The target is a SpoVG family protein from Bacillus, and the sequence used here may be one domain of it: MEIKVNEQAQKFHLATNQGNWQPMIGHAIQIDEFTLCACPMFDTVFGTVLNISEVTTGHRVLLPIPVVGDAYEKTSTAAGTVAFLRTEVAEEIKRVINKVGKQKIIEQIEKSKKYNAEHLPEMPPIEDVDRDWMSDETADATH

The starting binder is a nanobody, numbered sequentially along its chain: DVQLVESGGGLVQPGGSLRLSCAASESPFSIFDMAWYRQGPGEQRELVAVISFTGSALYADSVKGRFTISRDNAKNMVYLLMSNLRPEDTAVYYCNRLDSGPWGQGTQVTVSS

Structure prediction before any mutation:
């Protein structure tokens, strides 16, 4: 499988069961015909995780990847995060796709599109995230 | 829009086992990661186990090695096999989509000390 990680951070939209989209900052990962996004999230039980979703549907295609141990330190910088996505995350995604089979992933994506058409509004556009550095406003500006 | 009905709870002695069941109605159940949560007295609801649409699972450390989550997509069922139960496993157990509400009634599990 050919894998490409986009170094440009973007604002993606993840599907919710509340009839809306959850904006999340992350990086696109192209794997053959699939475009996925890896977005850090916080879970109260598992701590920091990477949500791995398909970009056109905002649905997960594998379980969240816990960021623990040395992975936590590696991902403390933008460059470290991209390197982690290219290595450990890319290998986990390949493993899942090989185990499940591409056809099953494609079927899952198609079912998710049908679900979204009935339960969600039109997805907002995916936007690049600009890195302007001043401290206190960064959380609101990183959409 | 999805109704999820939990069952299989009860009173059990420490070290015992229970199997919880979760039935979903009219949902494209197979497209979601499904999860079991629990809420003890005066506590916040916490994630216990997650199962992907492919059957891969993730567990909270407190239950790893003792609990097994599984699913039957043809029947729209999710299960939690609980083994070697401890008093601290006493809670109301809920199933849902991962990171989701609204919640059903749950099923009470009581492990008597």
């Amino acid at each position: 499988m050919e894998i490409k990680v986009n170094e440009q951070a973007q604002k993606f939209h993840l599907a919710t069961n509340q009839g809306n989209w959850q904006p999340m900052i992350g990086h696109a990962i192209q794997i053959d015909e699939f475009t996925l996004c890896a977005c850090p999230m916080f879970d109260t039980v598992f701590g920091t995780v990477l949500n791995i979703s398909e970009v056109t549907t905002g649905h997960r295609v594998l379980l969240p990847i816990p960021v623990v141990g040395d992975a936590y330190e590696k991902t403390s910088t933008a460059a470290g995060t991209v390197a982690f996505l290219r290595t450990e995350v890319a290998e986990e995604i390949k493993r899942v796709i090989n185990k499940v089979g591409k056809q099953k992933i494609i079927e899952q994506i198609e079912k998710s599109k049908k679900y979204n058409a009935e339960h969600l509004p039109e997805m907002p556009p995916i936007e690049d995230v600009d890195r302007d550095w001043m401290s206190d406003e960064t959380a609101d500006a990183t959409h | 829009d999805v109704q999820l009905v939990e069952s299989g709870g009860g009173l059990v002695q420490p070290g015992g086992s229970l199997r919880l069941s979760c039935a979903a109605s009219e949902s494209p159940f197979s497209i979601f990661d499904m999860a079991w949560y629990r809420q003890g007295p005066g506590e916040q609801r916490e994630l216990v186990a997650v199962i992907s649409f492919t059957g891969s699972a993730l567990y909270a450390d407190s239950v790893k090695g003792r609990f097994t989550i599984s699913r039957d997509n043809a029947k729209n069922m999710v299960y939690l096999l609980m083994s070697n139960l401890r008093p601290e496993d006493t809670a109301v157990y809920y199933c849902n989509r991962l990171d989701s509400g609204p919640w059903g009634q749950g099923t009470q599990v009581t492990v008597s000390s």

Nothing here was measured at the bench; the structures and the effects on binding are all computational predictions.

### Charge in CDR2, with changes at 59 and 97

If we make S56D + Y59L + R97Y, do we lose affinity? No, the model predicts a gain, and this design becomes the template. In CDR2, S56 only grazes target L63. D56 packs against L63 and forms salt bridges with target R95 and K99, although target E92, also negative, sits nearby. Opposite charges probably help here. L59 touches target F46 as lightly as Y59 did, while Y97, in CDR3, gives up R97's hydrogen bond to target Y115. The three changes came together, so D56 can't claim all the credit.

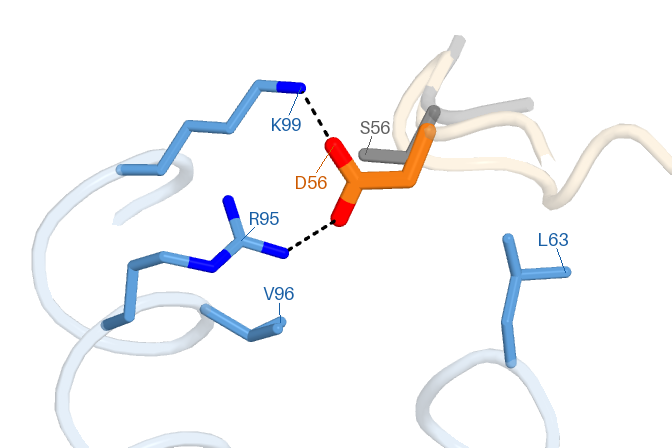
S56D in close-up, with the old side chain in gray, the new one in orange and target residues L63, R95, V96 and K99 in blue. Only one of the repeated predictions is pictured each time, with dashes for its possible hydrogen bonds; some don't hold up in repeat predictions, and the text doesn't count them.

### One substitution in each CDR

Does the I31T + T54I + D99L variant hold on to the target more tightly? Seemingly not; its predicted grip loosens badly, and the template stays. I31, in CDR1, packs against target H59, K111 and Y115. T31 keeps only K111, plus a backbone hydrogen bond to target Q108. I54 still packs on target V100, as T54 did. In CDR3, D99's salt bridge with target R60 gives way to L99 packing on target M41. Lost greasy contact and lost charge pairing may both contribute, but this design can't separate them.

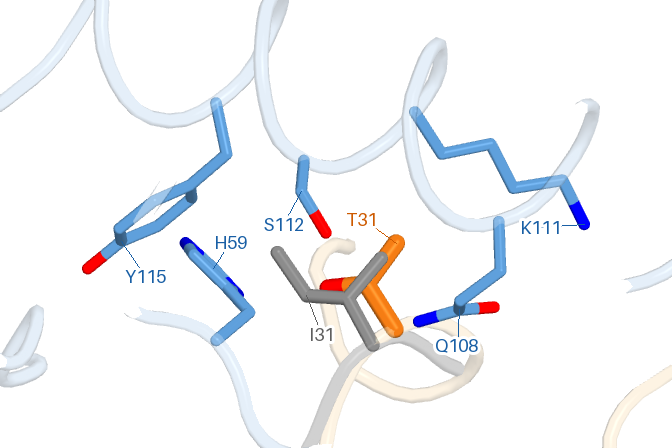
I31T beside target residues H59, Q108, K111, S112 and Y115.

### Reversing the charge at 56

State how the D33Y + F53Y + D56R substitution alters the interaction between the binder and the target. It is strongly diminished, according to the prediction, so the template is unchanged. R56 replaces an acid that paired with target R95 and K99, and now sits near R95 with the same charge; repulsion is a likely part of the cost. Y33 packs on target R60 where D33 formed a salt bridge. Y53 trades F53's contacts with target V61 and Q108 for K99 and V100. The whole binder also shifts in the model.

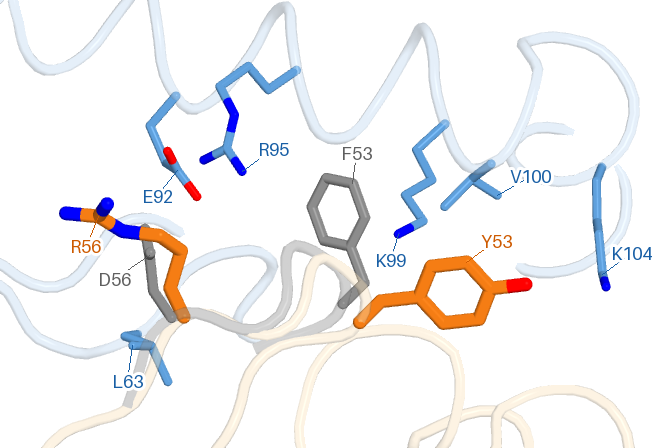
D56R and F53Y near target residues L63, E92, R95, K99, V100 and K104, with the old binder laid onto the new pose.

### Reshuffling aromatics in CDR1 and CDR2

Imagine a version of this binder that differs from the template only by I31F + F32Y + F53N. How would its affinity for the target compare? Far lower, by prediction, and the template stands. F31 keeps target K111 and Y115 and adds S112, but loses H59. Y32 holds target N17 and drops H59 and Y115. N53 merely brushes target R60 and Q108, where F53 packed on V61 and Q108. A small polar side chain is probably a poor stand-in for phenylalanine beside V61, though the other two changes may matter as well.

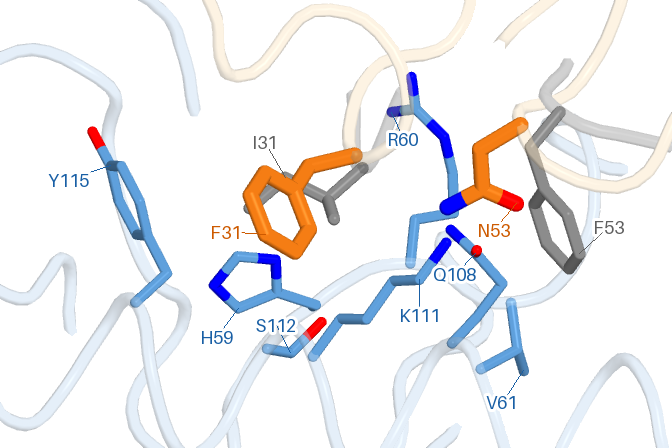
I31F and F53N beside target residues H59, R60, V61, Q108, K111, S112 and Y115.

### Glutamines in CDR3

If we make L59F + D99Q + S100Q, do we lose affinity? No, predicted affinity is kept, about level with the template, which stays in place. That is surprising on contacts alone: Q99 has no steady partner where D99 formed a salt bridge with target R60, and Q100 only grazes target N17 and Q18, to which S100 was hydrogen-bonded. F59 brushes target F46 just as L59 did. The contacts don't explain the result, and a gain from one change could be hiding a loss from another.

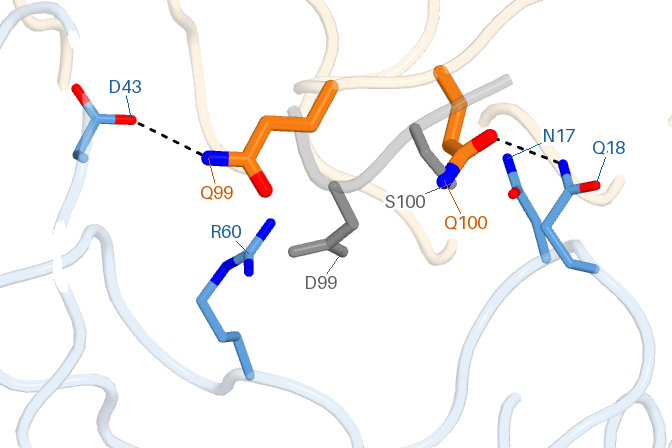
S100Q and D99Q near target residues N17, Q18, D43 and R60.

### Removing two acids

Does the D33N + F53I + D56S variant hold on to the target more tightly? Seemingly not; the prediction is a much looser grip, and the template remains. In the template, D33 pairs with target R60, D56 pairs with target R95 and K99, and F53 packs on target V61 and Q108. The substitutions remove two negative charges and an aromatic ring, a plausible source of the loss. The model settles on no reliable pose, however, so the new contacts can't be read.

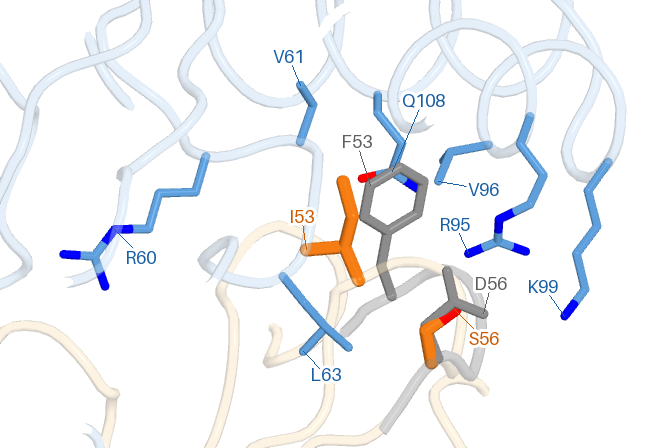
F53I and D56S near target residues R60, V61, L63, R95, V96, K99 and Q108.

### Leucine at 33

State how the F32Y + D33L + L59Y substitution alters the interaction between the binder and the target. It is enhanced in the prediction, and this design becomes the new template. L33 abandons the salt bridge with target R60 and packs on target L62 and L63 instead, a natural match of greasy surfaces. Y32 only skims target Q108, where F32 packed on N17, H59 and Y115. Y59 restores the starting residue and its light touch on target F46. The pose shifts too, and T54 gains a hydrogen bond to target R95, so the benefit can't be pinned on L33 alone.

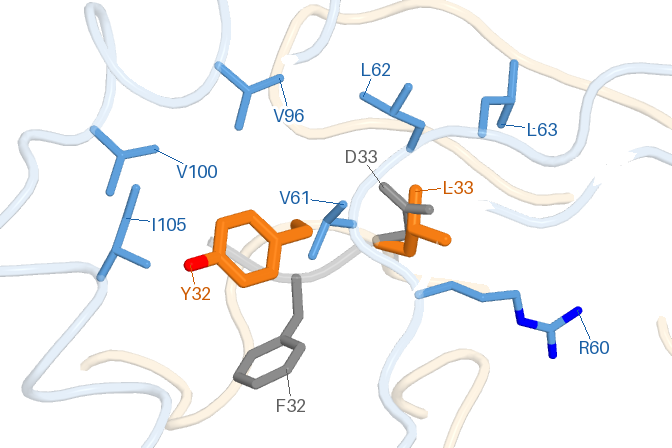
F32Y and D33L near target residues R60, V61, L62, L63, V96, V100 and I105, with the old binder laid onto the new pose.

### Polar swaps around N17

Imagine a version of this binder that differs from the template only by T54Q + N96G + G101Q. How would its affinity for the target compare? Much lower, the model expects, and the template holds. Q54 leaves target R95, which T54 both packed on and hydrogen-bonded, and packs on V96. In CDR3, N96 packed on and hydrogen-bonded to target N17; G96, with no side chain, can do neither. Q101 grazes target Q18 and loses G101's backbone hydrogen bond to Y115. Fewer polar contacts could explain the drop, without singling out a culprit.

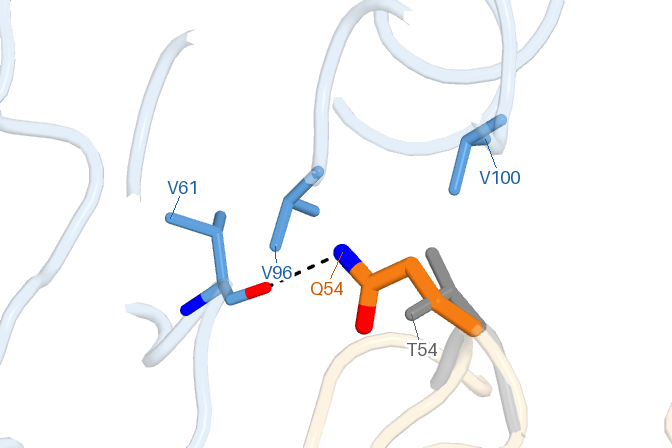
T54Q near target residues V61, V96 and V100, with the old binder laid onto the new pose.

### Serine at 99

If we make T54Y + L58F + D99S, do we lose affinity? Yes, predicted affinity falls sharply, and the template stays. D99 packs on target H59, forms a salt bridge with R60 and bonds to R60's backbone. S99, uncharged and shorter, only grazes target D43 and R60. F58 keeps target F46 but loses L63, P64 and P66, while Y54 swaps R95 for V96 and V100. Losing the acid's charge is a reasonable suspect, but the pose moves and all three sites change.

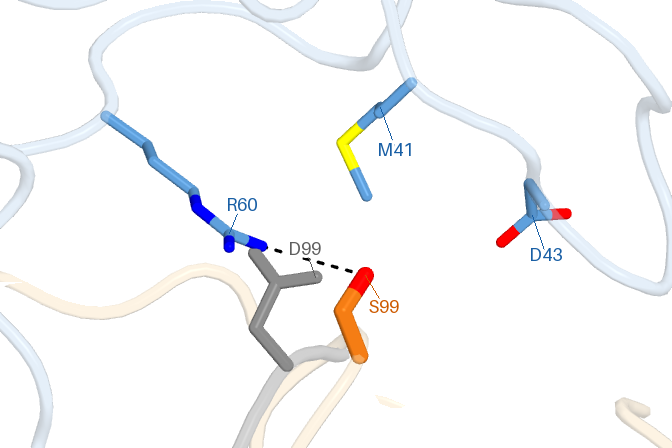
D99S near target residues M41, D43 and R60, with the old binder laid onto the new pose.

### The base of CDR2

Does the S27Q + V50G + I51F variant hold on to the target more tightly? Seemingly not; its grip is predicted to be far weaker, and the template is kept. V50 packs on target F46 and L63, and glycine has no side chain to replace that greasy contact. I51 only brushes target L63, and S27, in CDR1, only brushes K104. No dependable pose emerges, so the loss of V50 is an inference rather than something seen in the model.

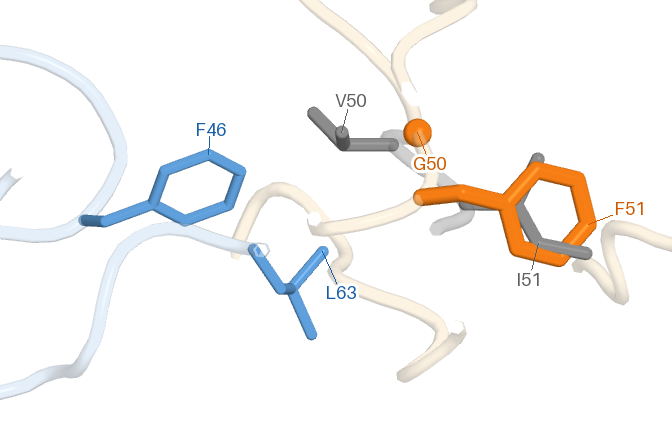
V50G and I51F near target residues F46 and L63, with the variant laid onto the earlier design's pose.

### Lysine at 58

State how the P28I + L58K + Y97R substitution alters the interaction between the binder and the target. The predicted interaction is enhanced, and this design becomes the template. I28 packs on target Y115, where P28 made a backbone hydrogen bond to Q108. K58 still packs on target F46, L63 and P64, losing only P66. R97 restores the starting residue, keeps Y97's backbone hydrogen bond to target N17 and adds packing on H59 and Y115. The larger contact area at 28 and 97 may help, but the three shares can't be separated.

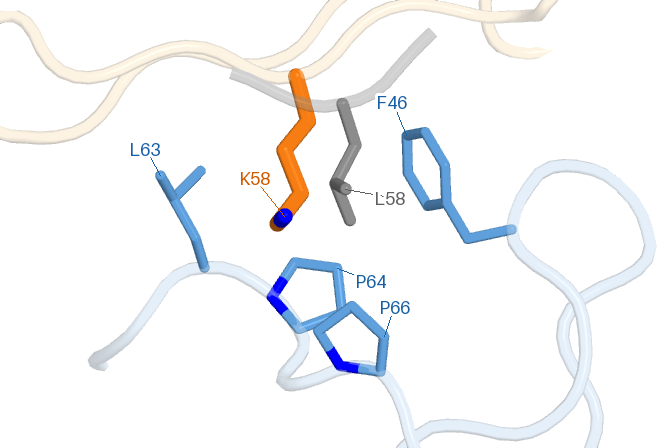
L58K near target residues F46, L63, P64 and P66.

### Glutamate at 100

Imagine a version of this binder that differs from the template only by S27P + Y32F + S100E. How would its affinity for the target compare? Far lower, on the model's estimate, so the template stays. S100 packs on target A15 and Y115 and hydrogen-bonds to A15, N17, H59 and N116. E100 keeps only the backbone bond to N17, perhaps because a larger, charged side chain fits poorly there. F32 keeps target H59, gains Y115 and loses R60, V61 and Q108. P27, like S27, makes only light contact. The pose shifts as well.

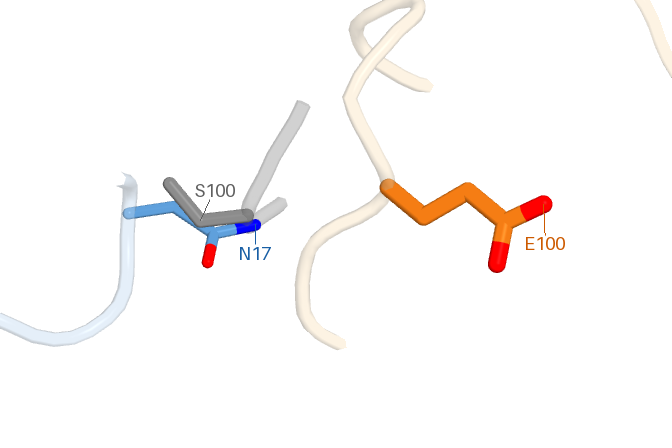
S100E near target residue N17, with the old binder laid onto the new pose.

### Two charges replaced

If we make S27K + K58M + D99L, do we lose affinity? Yes, a large loss is predicted, and the template is unchanged. D99's salt bridge with target R60 vanishes, and L99 finds no steady partner. M58 also loses the packing K58 had on target F46, L63 and P64, and K27 settles on nothing. Leucine cannot replace aspartate's charge, which probably hurts, but the binder moves and K58's contacts go at the same time.

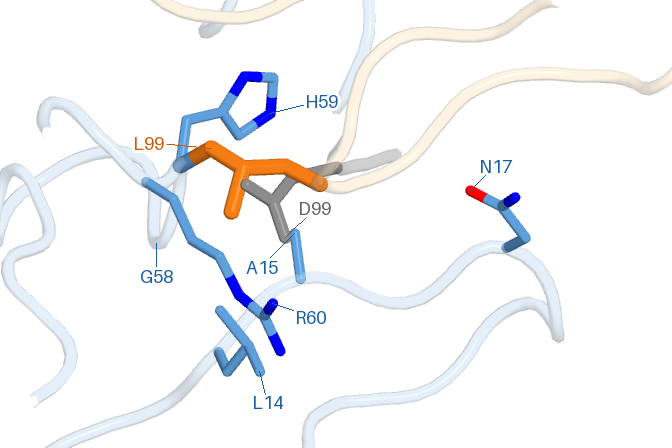
D99L near target residues L14, A15, N17, G58, H59 and R60.

### Three neighbors in CDR1

Does the F29S + Y32P + L33F variant hold on to the target more tightly? Seemingly not; the predicted grip is much weaker, and the template remains. Y32 packs on target H59, R60, V61 and Q108, L33 packs on R60, L62 and L63, and F29 makes a backbone hydrogen bond to K111. Proline is rigid and lacks tyrosine's ring, so it may disturb this stretch. With no trustworthy pose, that stays a guess.

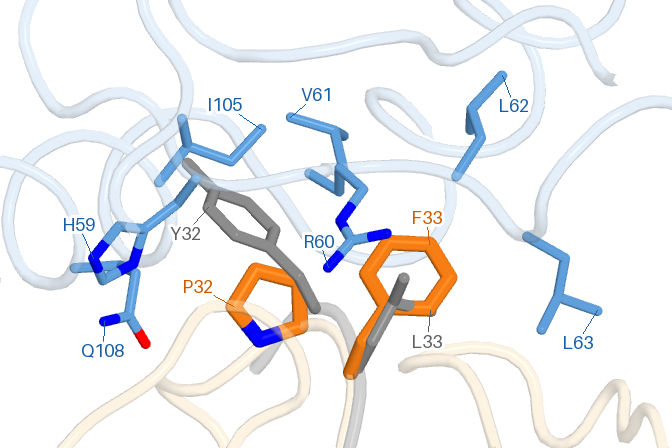
Y32P and L33F near target residues H59, R60, V61, L62, L63, I105 and Q108, with the variant laid onto the earlier design's pose.

### Proline at 101

State how the A57F + Y59R + G101P substitution alters the interaction between the binder and the target. It is greatly diminished, the model predicts, and the template stays. P101 packs on target G19 and L120 but loses G101's backbone hydrogen bond to N17. R97 also lets go of its backbone bond to N17 and its packing on H59. F57 and R59 make the same faint contacts as before. Proline's rigidity may disrupt the CDR3 backbone, though the other changes can't be excluded.

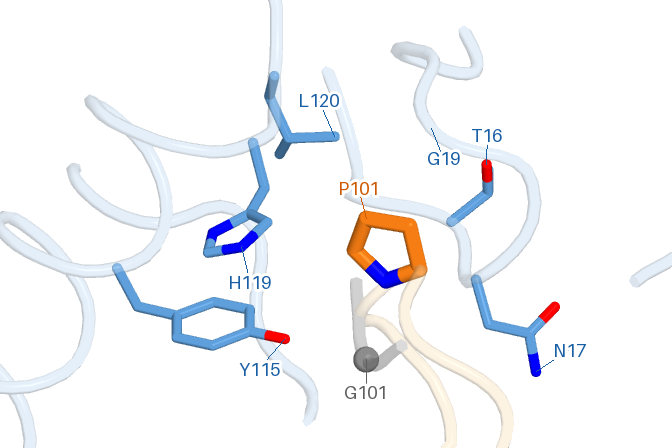
G101P near target residues T16, N17, G19, Y115, H119 and L120, with the old binder laid onto the new pose.

### Neighbors at 99 and 100

Imagine a version of this binder that differs from the template only by S30Y + D99I + S100D. How would its affinity for the target compare? Much lower, by prediction, and the template stands. The change puts isoleucine where D99 pairs with target R60, and a charged residue where S100 nestles against A15 and Y115. Losing the charge at 99 is a likely factor. S30 had only brushed target Q108. The pose is too uncertain to show what replaces these contacts.

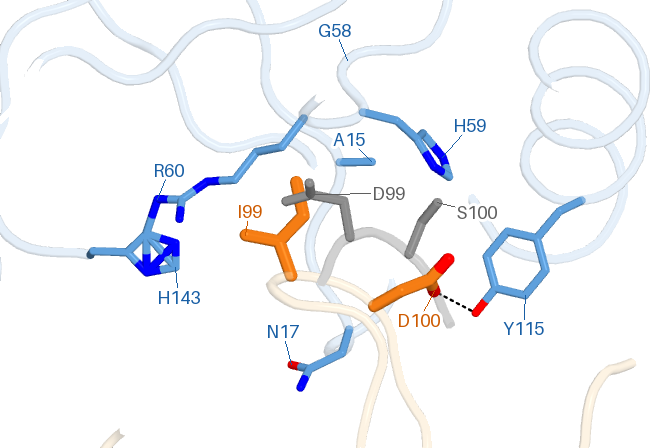
D99I and S100D near target residues A15, N17, G58, H59, R60, Y115 and H143.

### The best design

The best design is the template set by P28I + L58K + Y97R, predicted to bind far better than the start. It differs from the start by P28I, F32Y, D33L, S56D and L58K: DVQLVESGGGLVQPGGSLRLSCAASESIFSIYLMAWYRQGPGEQRELVAVISFTGDAKYADSVKGRFTISRDNAKNMVYLLMSNLRPEDTAVYYCNRLDSGPWGQGTQVTVSS

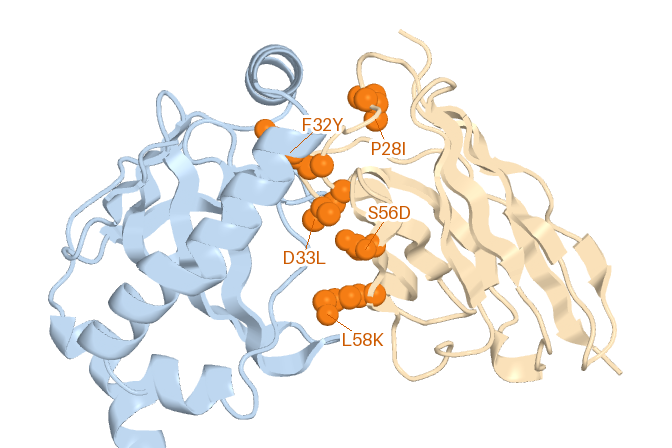
The whole complex, with the target in pale blue, the binder in pale orange and the side chains that differ from the start as orange spheres.

### What this target wants from a binder

The predictions favor an acid at 56, facing target R95 and K99: the design that added it improved, and both that removed it fell far behind. They also favor D99 opposite target R60. Leucine, serine and isoleucine there all came with large losses, although glutamine did not, so the salt bridge may not be indispensable.

Greasy side chains suit the patch around target F46, L62 and L63, with V50 and L33 as the examples. At 58, lysine does well despite its charge, while phenylalanine and methionine appeared in weaker designs. F53 and I31 look worth keeping, since every replacement tried came with a large loss.

In CDR3, the predictions favor a small S100 and G101 beside target N17. Acids at 100, and glutamine or proline at 101, are best avoided. Positions 59 and 97 remain open, because different residues there appeared in improved designs. Nearly all of this rests on substitutions made in threes, so each lesson is a lead to test one change at a time.